The target is the preprotein translocase subunit SecB from Lactobacillus.

Target sequence: MAALEFKNYIVNDVSYIKNKYFDNSEKRINLRPVFNADFKIDKNNIQVKLNVLVGSLEDKKVPFKVECEIIGEFIYDEDQNDTEISKETIIKNNTVAILYPYVRQLIASITQQSNEYPTYILPTINVARVLEKQNKK

Starting binder: GSIVFNLTKDGFHFPFKGNSRLMNRQIIVDIVQQYYLIAKDDGKLSDSEIKEKLRKALLKYYSKEEVDEIMRRAFQ

Predicted starting complex, target first:
């Protein structure tokens, strides 16, 4: 029962830049991720670009800016969807659910290798819902 | 939404064309957590119903022992 097949992902961008304006006397560092997704659907071939940004180069309260953007490729199989859930809903929710763990690993790896600040681990949250709310204006 | 999660009909070893290195155990655990959160926020199923559906989906591709480990890591 697999309406959605995950084919592959590629890394479009992974970057870490130290914020030279960071105030080293800061006692509390609050890092909140910013998510963006773009969906390209060609019949049953789906490409999803997931972008996650953590930090800033302009906010003296944060020590770095890290960004990760990956592109996932999926195939949707209508004959395998035995649910009442639409193709569009499955694509927008489940592709992001599959890709988010890979972005989490990439960001954790690159921040760990900075050798200066603690490793940043993306939170366990419903990222599909966060993205959905951002697109409802 | 309902759980629309499957590693493909090729199962754990080939849940994804290319190679199985992209679908390691921690990734599977994390995907299960994401699917759980989606189903929970949908509000139609109880916690136990969501976990039972996830377990059934995983058993199509993994042994009982593997599914028990995945579920333990995702939710404990």
């Amino acid at each position: 029962m697999a309406a959605l097949e995950f084919k592959n992902y590629i890394v479009n961008d992974v970057s870490y830049i130290k914020n030279k304006y960071f105030d080293n006397s800061e006692k509390r560092i609050n890092l909140r991720p910013v998510f963006n997704a773009d969906f390209k659907i060609d019949k049953n071939n789906i490409q999803v670009k997931l972008n996650v940004l953590v930090g800033s180069l302009e906010d003296k309260k944060v020590p770095f800016k890290v960004e990760c953007e990956i592109i996932g490729e999926f195939i949707y199989d209508e004959d395998q969807n035995d649910t009442e859930i639409s193709k569009e809903t499955i694509i927008k929710n489940n592709t992001v659910a599959i890709l988010y763990p890979y972005v989490r690993q990439l960001i954790a790896s690159i921040t760990q290798q900075s050798n200066e600040y603690p490793t940043y681990i993306l939170p366990t949250i419903n990222v599909a819902r966060v993205l959905e709310k951002q697109n409802k204006k | 939404g309902s759980i629309v999660f499957n590693l493909t009909k090729d199962g754990f070893h080939f849940p994804f064309k290319g190679n199985s290195r992209l679908m390691n155990r921690q990734i599977i655990v994390d995907i299960v957590q994401q699917y759980y959160l989606i189903a929970k926020d949908d509000g139609k199923l109880s916690d136990s119903e969501i976990k039972e559906k996830l377990r059934k989906a995983l058993l199509k591709y993994y042994s009982k022992e593997e599914v028990d480990e995945i579920m333990r890591r995702a939710f404990q």

All structures and binding effects here are computed estimates that only experiments could confirm.

Does the H13L mutant improve binding to the target? No; predicted binding is neither better nor worse. The binder shifts its pose, but neither histidine nor leucine at this second-strand position makes steady contact with the target. The parent sequence, meaning the best design so far, stays unchanged.

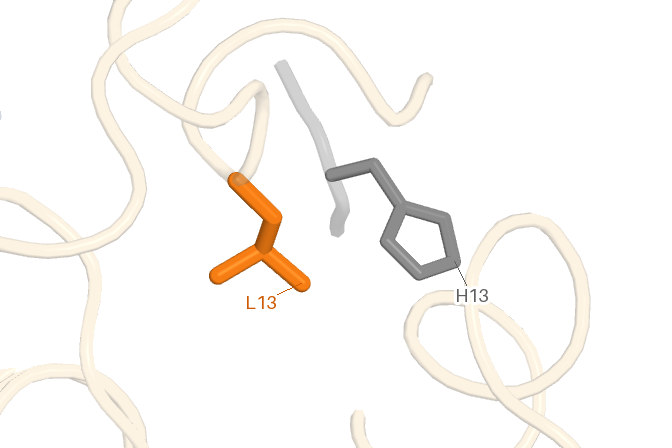
H13L, with no target residue close enough to draw; close-ups show old side chains in gray, new ones in orange and target residues in blue. Here and below, any dashes link polar atoms that lie close in one sampled model; the text counts only contacts that most of the models share.

What is the verdict on S2Y+I3F+V4N+D41Q: a help, a hindrance, or neither? A hindrance, by prediction. D41, in the binder's first helix, forms a salt bridge with target R129 and a hydrogen bond with target N126. Uncharged glutamine still hydrogen-bonds to R129 but loses the bridge and N126. The pose also shifts, and positions 2 and 4 lose their light contacts, so the missing charge is only one possible cause.

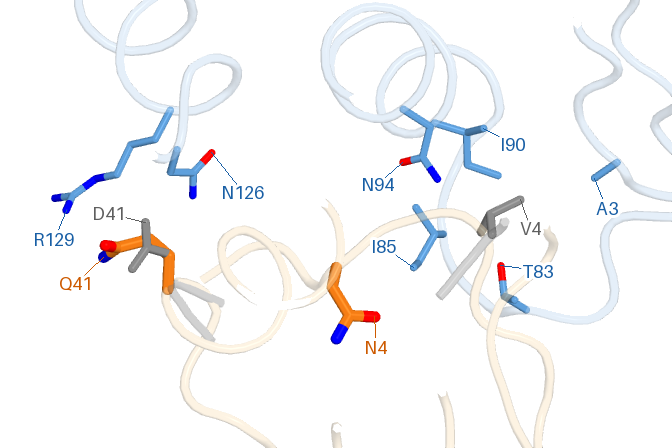
D41Q and V4N, with target T83, I85, N126 and R129.

Is there reason to worry that N6F+I28L+Y35F+Y36A might wreck binding? No, it seems to leave predicted binding alone. Binder position 6 gives up a hydrogen bond to the backbone of target M1. Without the tyrosine hydroxyl, F35 cannot hydrogen-bond to target N94, though it rests against target A97 and I98. Positions 28 and 36 make no steady contact. Neither bond appears essential, but with no gain the swaps are dropped.

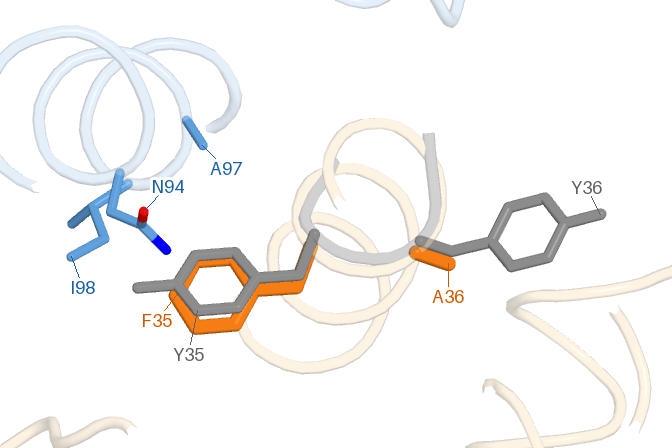
Y35F and Y36A, with target N94, A97 and I98.

Is S2E+I3V+V4I+N24F an improvement? No, it is a predicted regression. None of the new side chains holds onto the target. As the pose shifts, binder loop residue L22 loses its packing against target Y9 and its backbone hydrogen bond to target Y102, an indirect loss that may explain the decline.

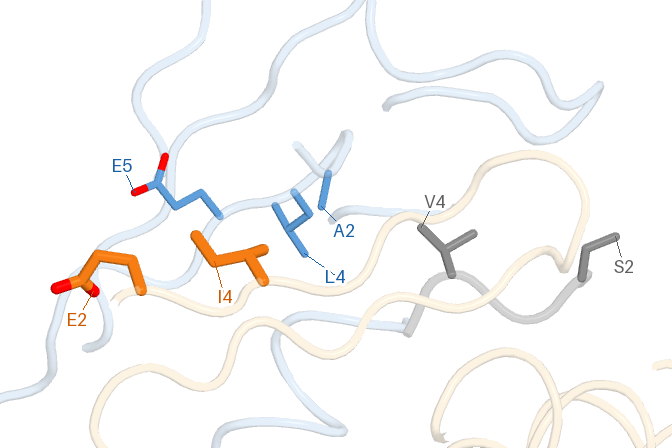
V4I and S2E, with target A2, L4 and E5.

Does S2R+F5L+F16M+L37F help, hinder, or do neither? It is predicted to hinder greatly. In the binder's first helix, L37 lies against target T124, I125 and N126, whereas phenylalanine reaches only T124, perhaps because a rigid ring fits this loop poorly. Binder position 16 also loses target F6, and R2 and L5 merely graze the surface. New contacts elsewhere in the shifted pose evidently fail to compensate.

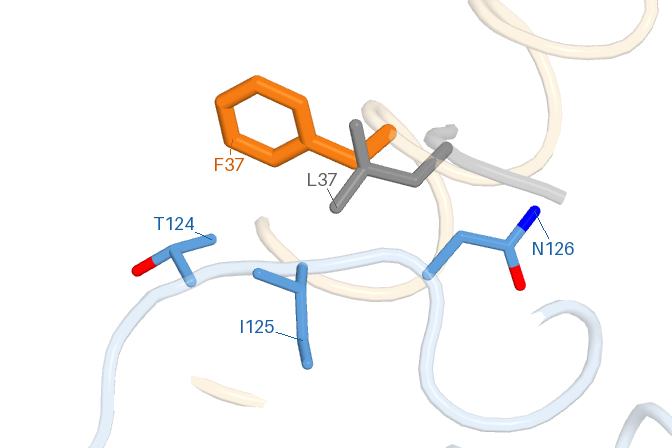
L37F, with target T124, I125 and N126.

Should Q26G+Q34K+Y35V+I38H be a cause for concern? Yes, predicted binding is far worse. The mutant has no reliable pose, so only the parent sequence offers clues. There, binder Q34 hydrogen-bonds to the backbone of target I125, Y35 meets target N94 and A97, and I38 meets target N93 and A128. Rewriting this helical face while adding a helix-weakening glycine may be too much at once.

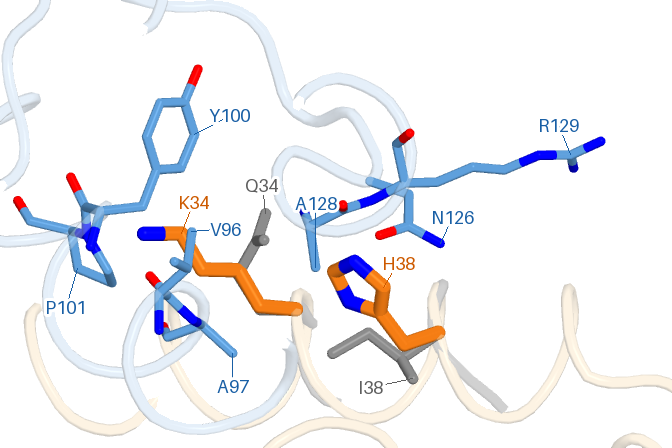
Q34K and I38H laid onto the earlier pose, with target A97, Y100, N126 and A128.

Does I3M represent an improvement? No; computed binding is about the same. Isoleucine at this first-strand position has no steady contact, and the longer methionine only brushes target I85, probably too lightly to matter.

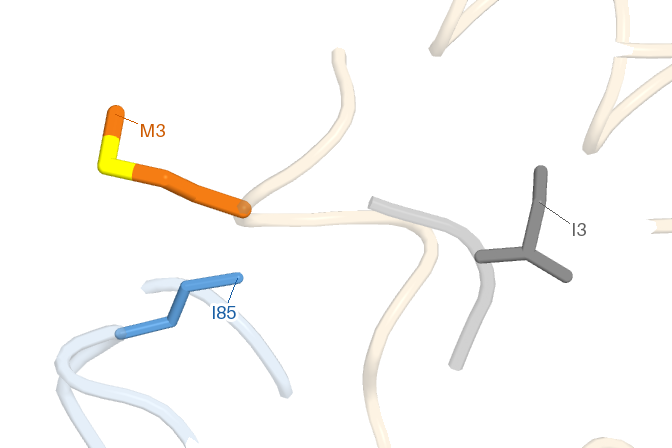
I3M, with target I85.

How does N6M rate: a help, a hindrance, or neither? Neither, according to the prediction. Binder N6 sits against target M1 and A2 and hydrogen-bonds to the M1 backbone. Methionine, in a shifted pose, just grazes target L4, again suggesting that this bond is dispensable.

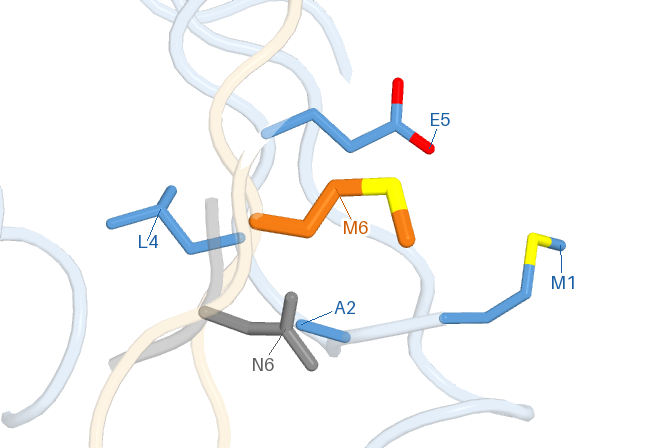
N6M, with target M1, A2, L4 and E5.

Might N6W+F16H+Y35T+D41H damage binding? Yes, binding is predicted to worsen. The pose moves, binder W6 only skims target A2, and H16 and T35 make no steady contact. H41 still lies against target R129 but lacks the salt bridge and the hydrogen bond to target N126. Losing the acid is again a plausible cause, though it is not isolated.

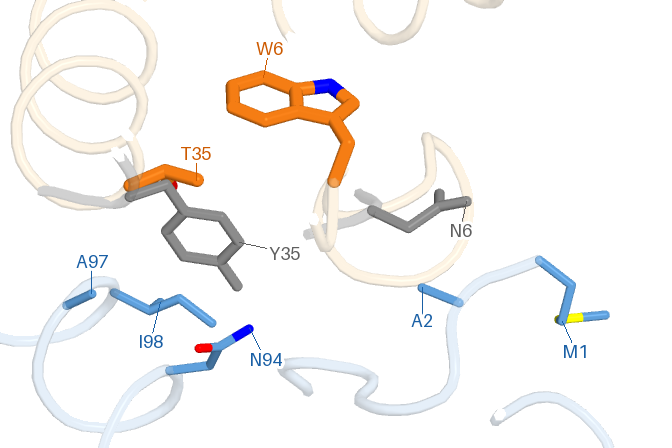
N6W and Y35T, with target M1, A2, N94 and A97.

Is Y35L a step forward? No; predicted binding is neither better nor worse. In a shifted pose, leucine keeps hydrophobic contact with target A97 but loses target N94, while binder L22 gains packing against target Y102. Position 35 apparently needs neither ring nor hydroxyl.

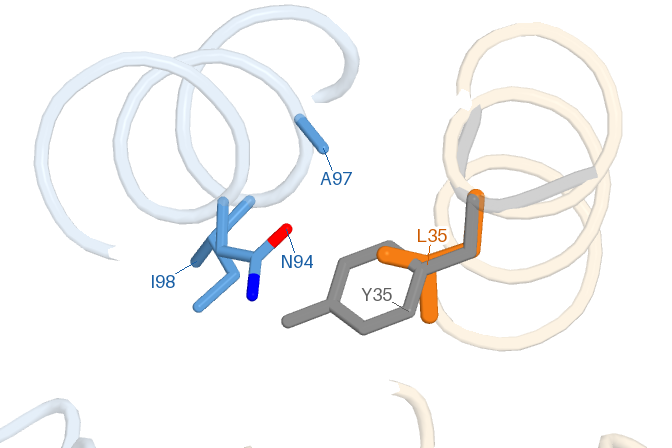
Y35L, with target N94, A97 and I98.

What is the verdict on H13L+I28L+Q33R+Y35T? A help, by prediction, and this mutant becomes the parent sequence. The pose shifts, and binder L13 now lies against target N94, which position 35 no longer touches. Binder S2 gains a hydrogen bond to target E5 and contact with target K7. R33 rests on target T124 as glutamine did, and L28 makes no steady contact. H13L alone was neutral, so perhaps the smaller T35 makes room for it, but no single swap can be credited.

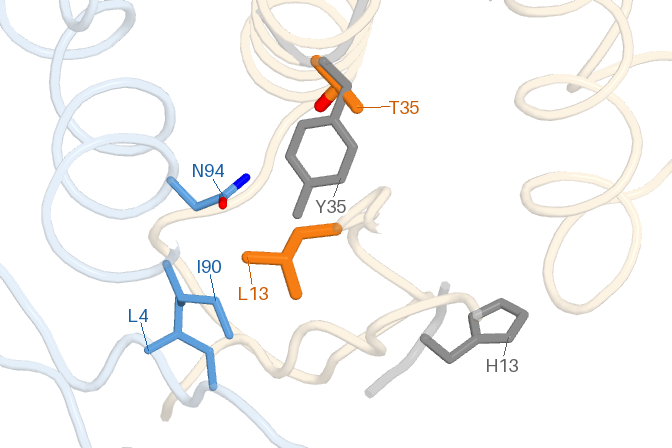
H13L and Y35T, with target L4, I90 and N94.

Is I3T+F5I anything to worry about? Yes, it is expected to weaken binding. In the current parent sequence, the binder's first strand pairs with the target's through backbone hydrogen bonds, I3 to target F6 and F5 to target L4. T3 keeps its bond. I5 loses its own and, of target L4, F6 and I98, packs against only I98. The broad aromatic ring may be what seats the strand across this hydrophobic patch.

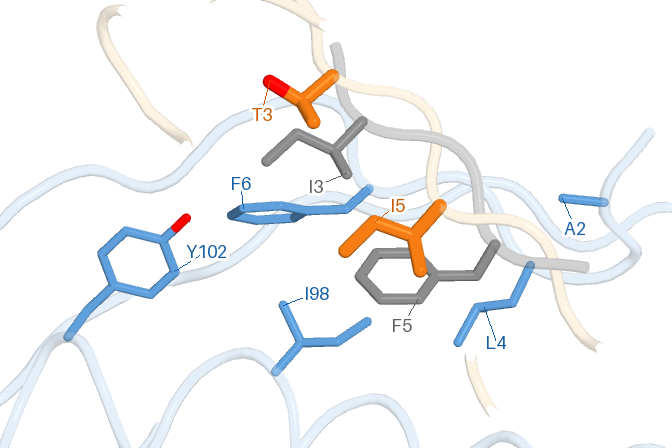
F5I and I3T, with target L4, F6 and I98.

Does S2I+D30S improve binding? No, it is a large predicted regression. Isoleucine cannot reproduce the hydrogen bond from binder S2 to target E5. In the binder's helix, S30 trades a salt bridge with target R104 for a hydrogen bond, and binder R33 now sits close to that arginine. Lost attraction and added repulsion could both contribute.

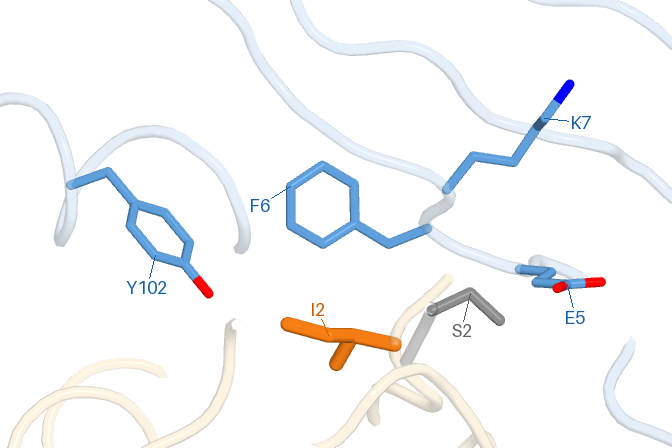
S2I, with target E5, F6 and K7.

Is I27L+D41Q a help, a hindrance, or neither? A severe hindrance, as modelled. Binder L27 packs against target P101 and Y102 just as isoleucine does, while Q41 loses the hydrogen bond and packing with target N126. Removing the negative charge beside target R129 is the more visible suspect, though a subtler misfit of leucine cannot be excluded.

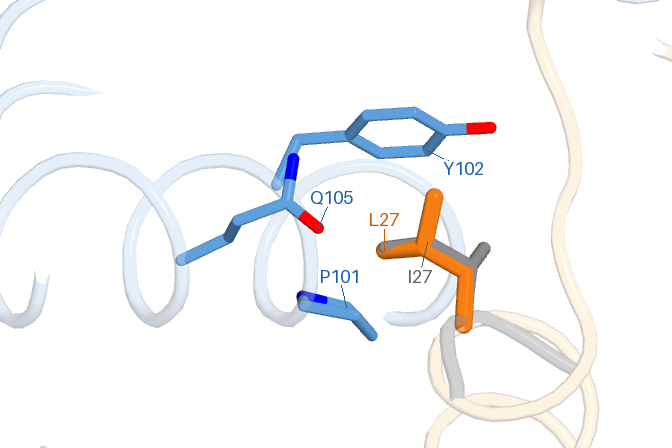
I27L, with target P101, Y102 and Q105.

Could G1L+R33N wreck binding? No, predicted binding is essentially unchanged. Binder position 1 only brushes target K7 either way, and the shorter N33 mostly withdraws from target T124. This suggests the arginine is not essential, though the parent sequence keeps it.

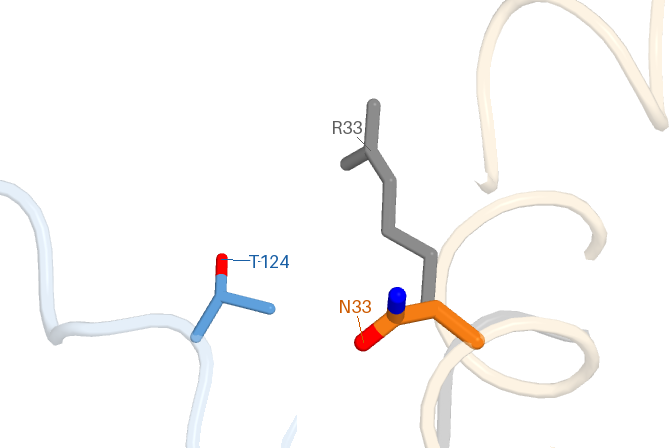
R33N, with target T124.

Is F5H+L22I an improvement? No, a regression is predicted. Binder I22 keeps leucine's loop contacts and adds target N8. The more polar H5, however, loses the backbone bond to target L4 and the hydrophobic patch, and binder S2 lets go of target E5 and K7 as the pose shifts. Disrupted strand pairing seems the likelier cause.

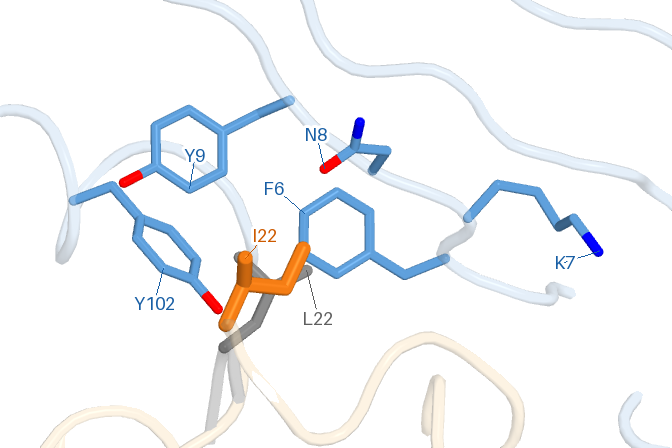
L22I, with target F6, N8, Y9 and Y102.

Does V4K help, hinder, or do neither? It is predicted to help, and the mutant becomes the parent sequence. Like valine, this first-strand lysine lies against target A2 and E5. A positive charge near the glutamate may be favorable, although no salt bridge appears. Binder L13 gains contact with target L4, and binder F16 with target A2, while binder F5 loses its packing against target F6.

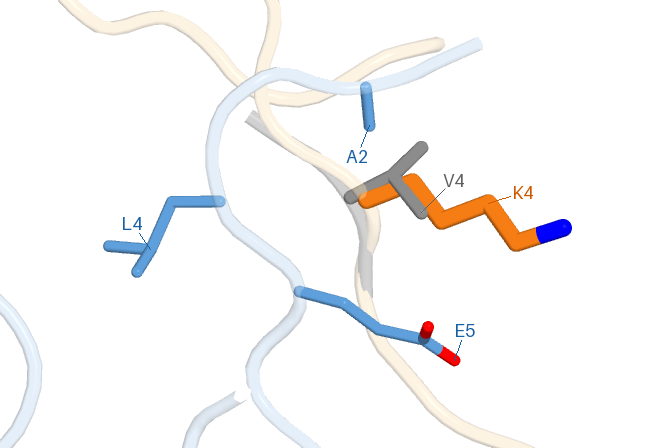
V4K, with target A2, L4 and E5.

Should F16D+I38L raise any worry? No, it is predicted to enhance binding, and both swaps are kept. In the binder's helix, L38 touches target N94 as well as N93, perhaps because leucine branches farther from the backbone. Binder Q34 gains target P101, though D41 loses target N126. Loop residue D16 gives up contact with target A2 and may simply suit solvent better than phenylalanine. Their separate contributions are unknown.

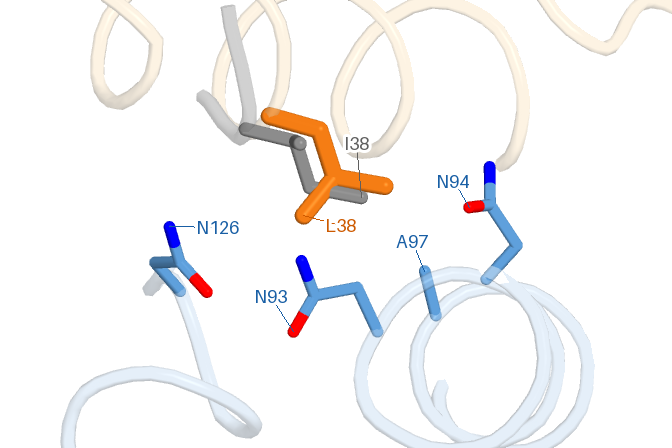
I38L, with target N93, N94, A97 and N126.

The best design overall carries V4K+H13L+F16D+I28L+Q33R+Y35T+I38L. It has a confidently modelled interface and is predicted to bind far better than the starting binder.

Final binder: GSIKFNLTKDGFLFPDKGNSRLMNRQILVDIVRQTYLLAKDDGKLSDSEIKEKLRKALLKYYSKEEVDEIMRRAFQ

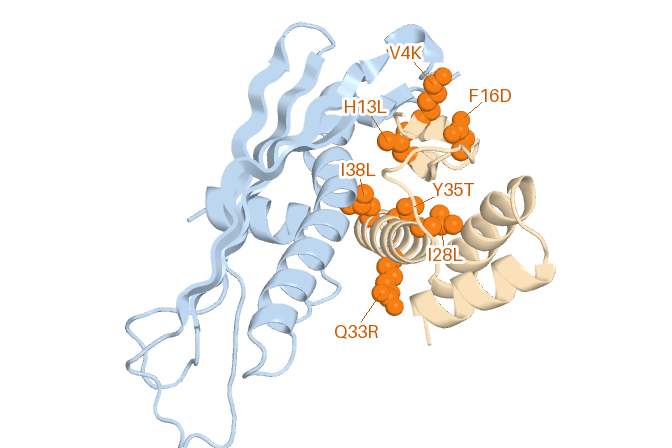
The whole final complex, with the target pale blue, the binder pale orange and side chains that differ from the start as orange spheres.

The predictions favor a binder that pairs a strand with target residues 3 to 6 and lays a helix alongside. In and beside that strand, they favor a small hydrogen-bonding residue at position 2 and lysine at 4, both by target E5, and phenylalanine at 5 over target L4, F6 and I98. Aliphatic side chains suit binder position 13, against target L4 and N94, and position 22, against target F6 and Y9.

Along the helix, the predictions favor binder I27 on target P101 and Y102, Q34 bonding to the backbone of target I125, L37 on the target's T124 to N126 loop, and L38 on target N93 and N94. Acids at binder positions 30 and 41 complement target R104 and R129. Positions 1, 6, 33 and 35 appear more tolerant. The swaps to avoid, though each was tested only alongside others, are those that neutralize either acid, replace F5, put a large side chain at 2 or a ring at 37, or rewrite several helix contacts at once.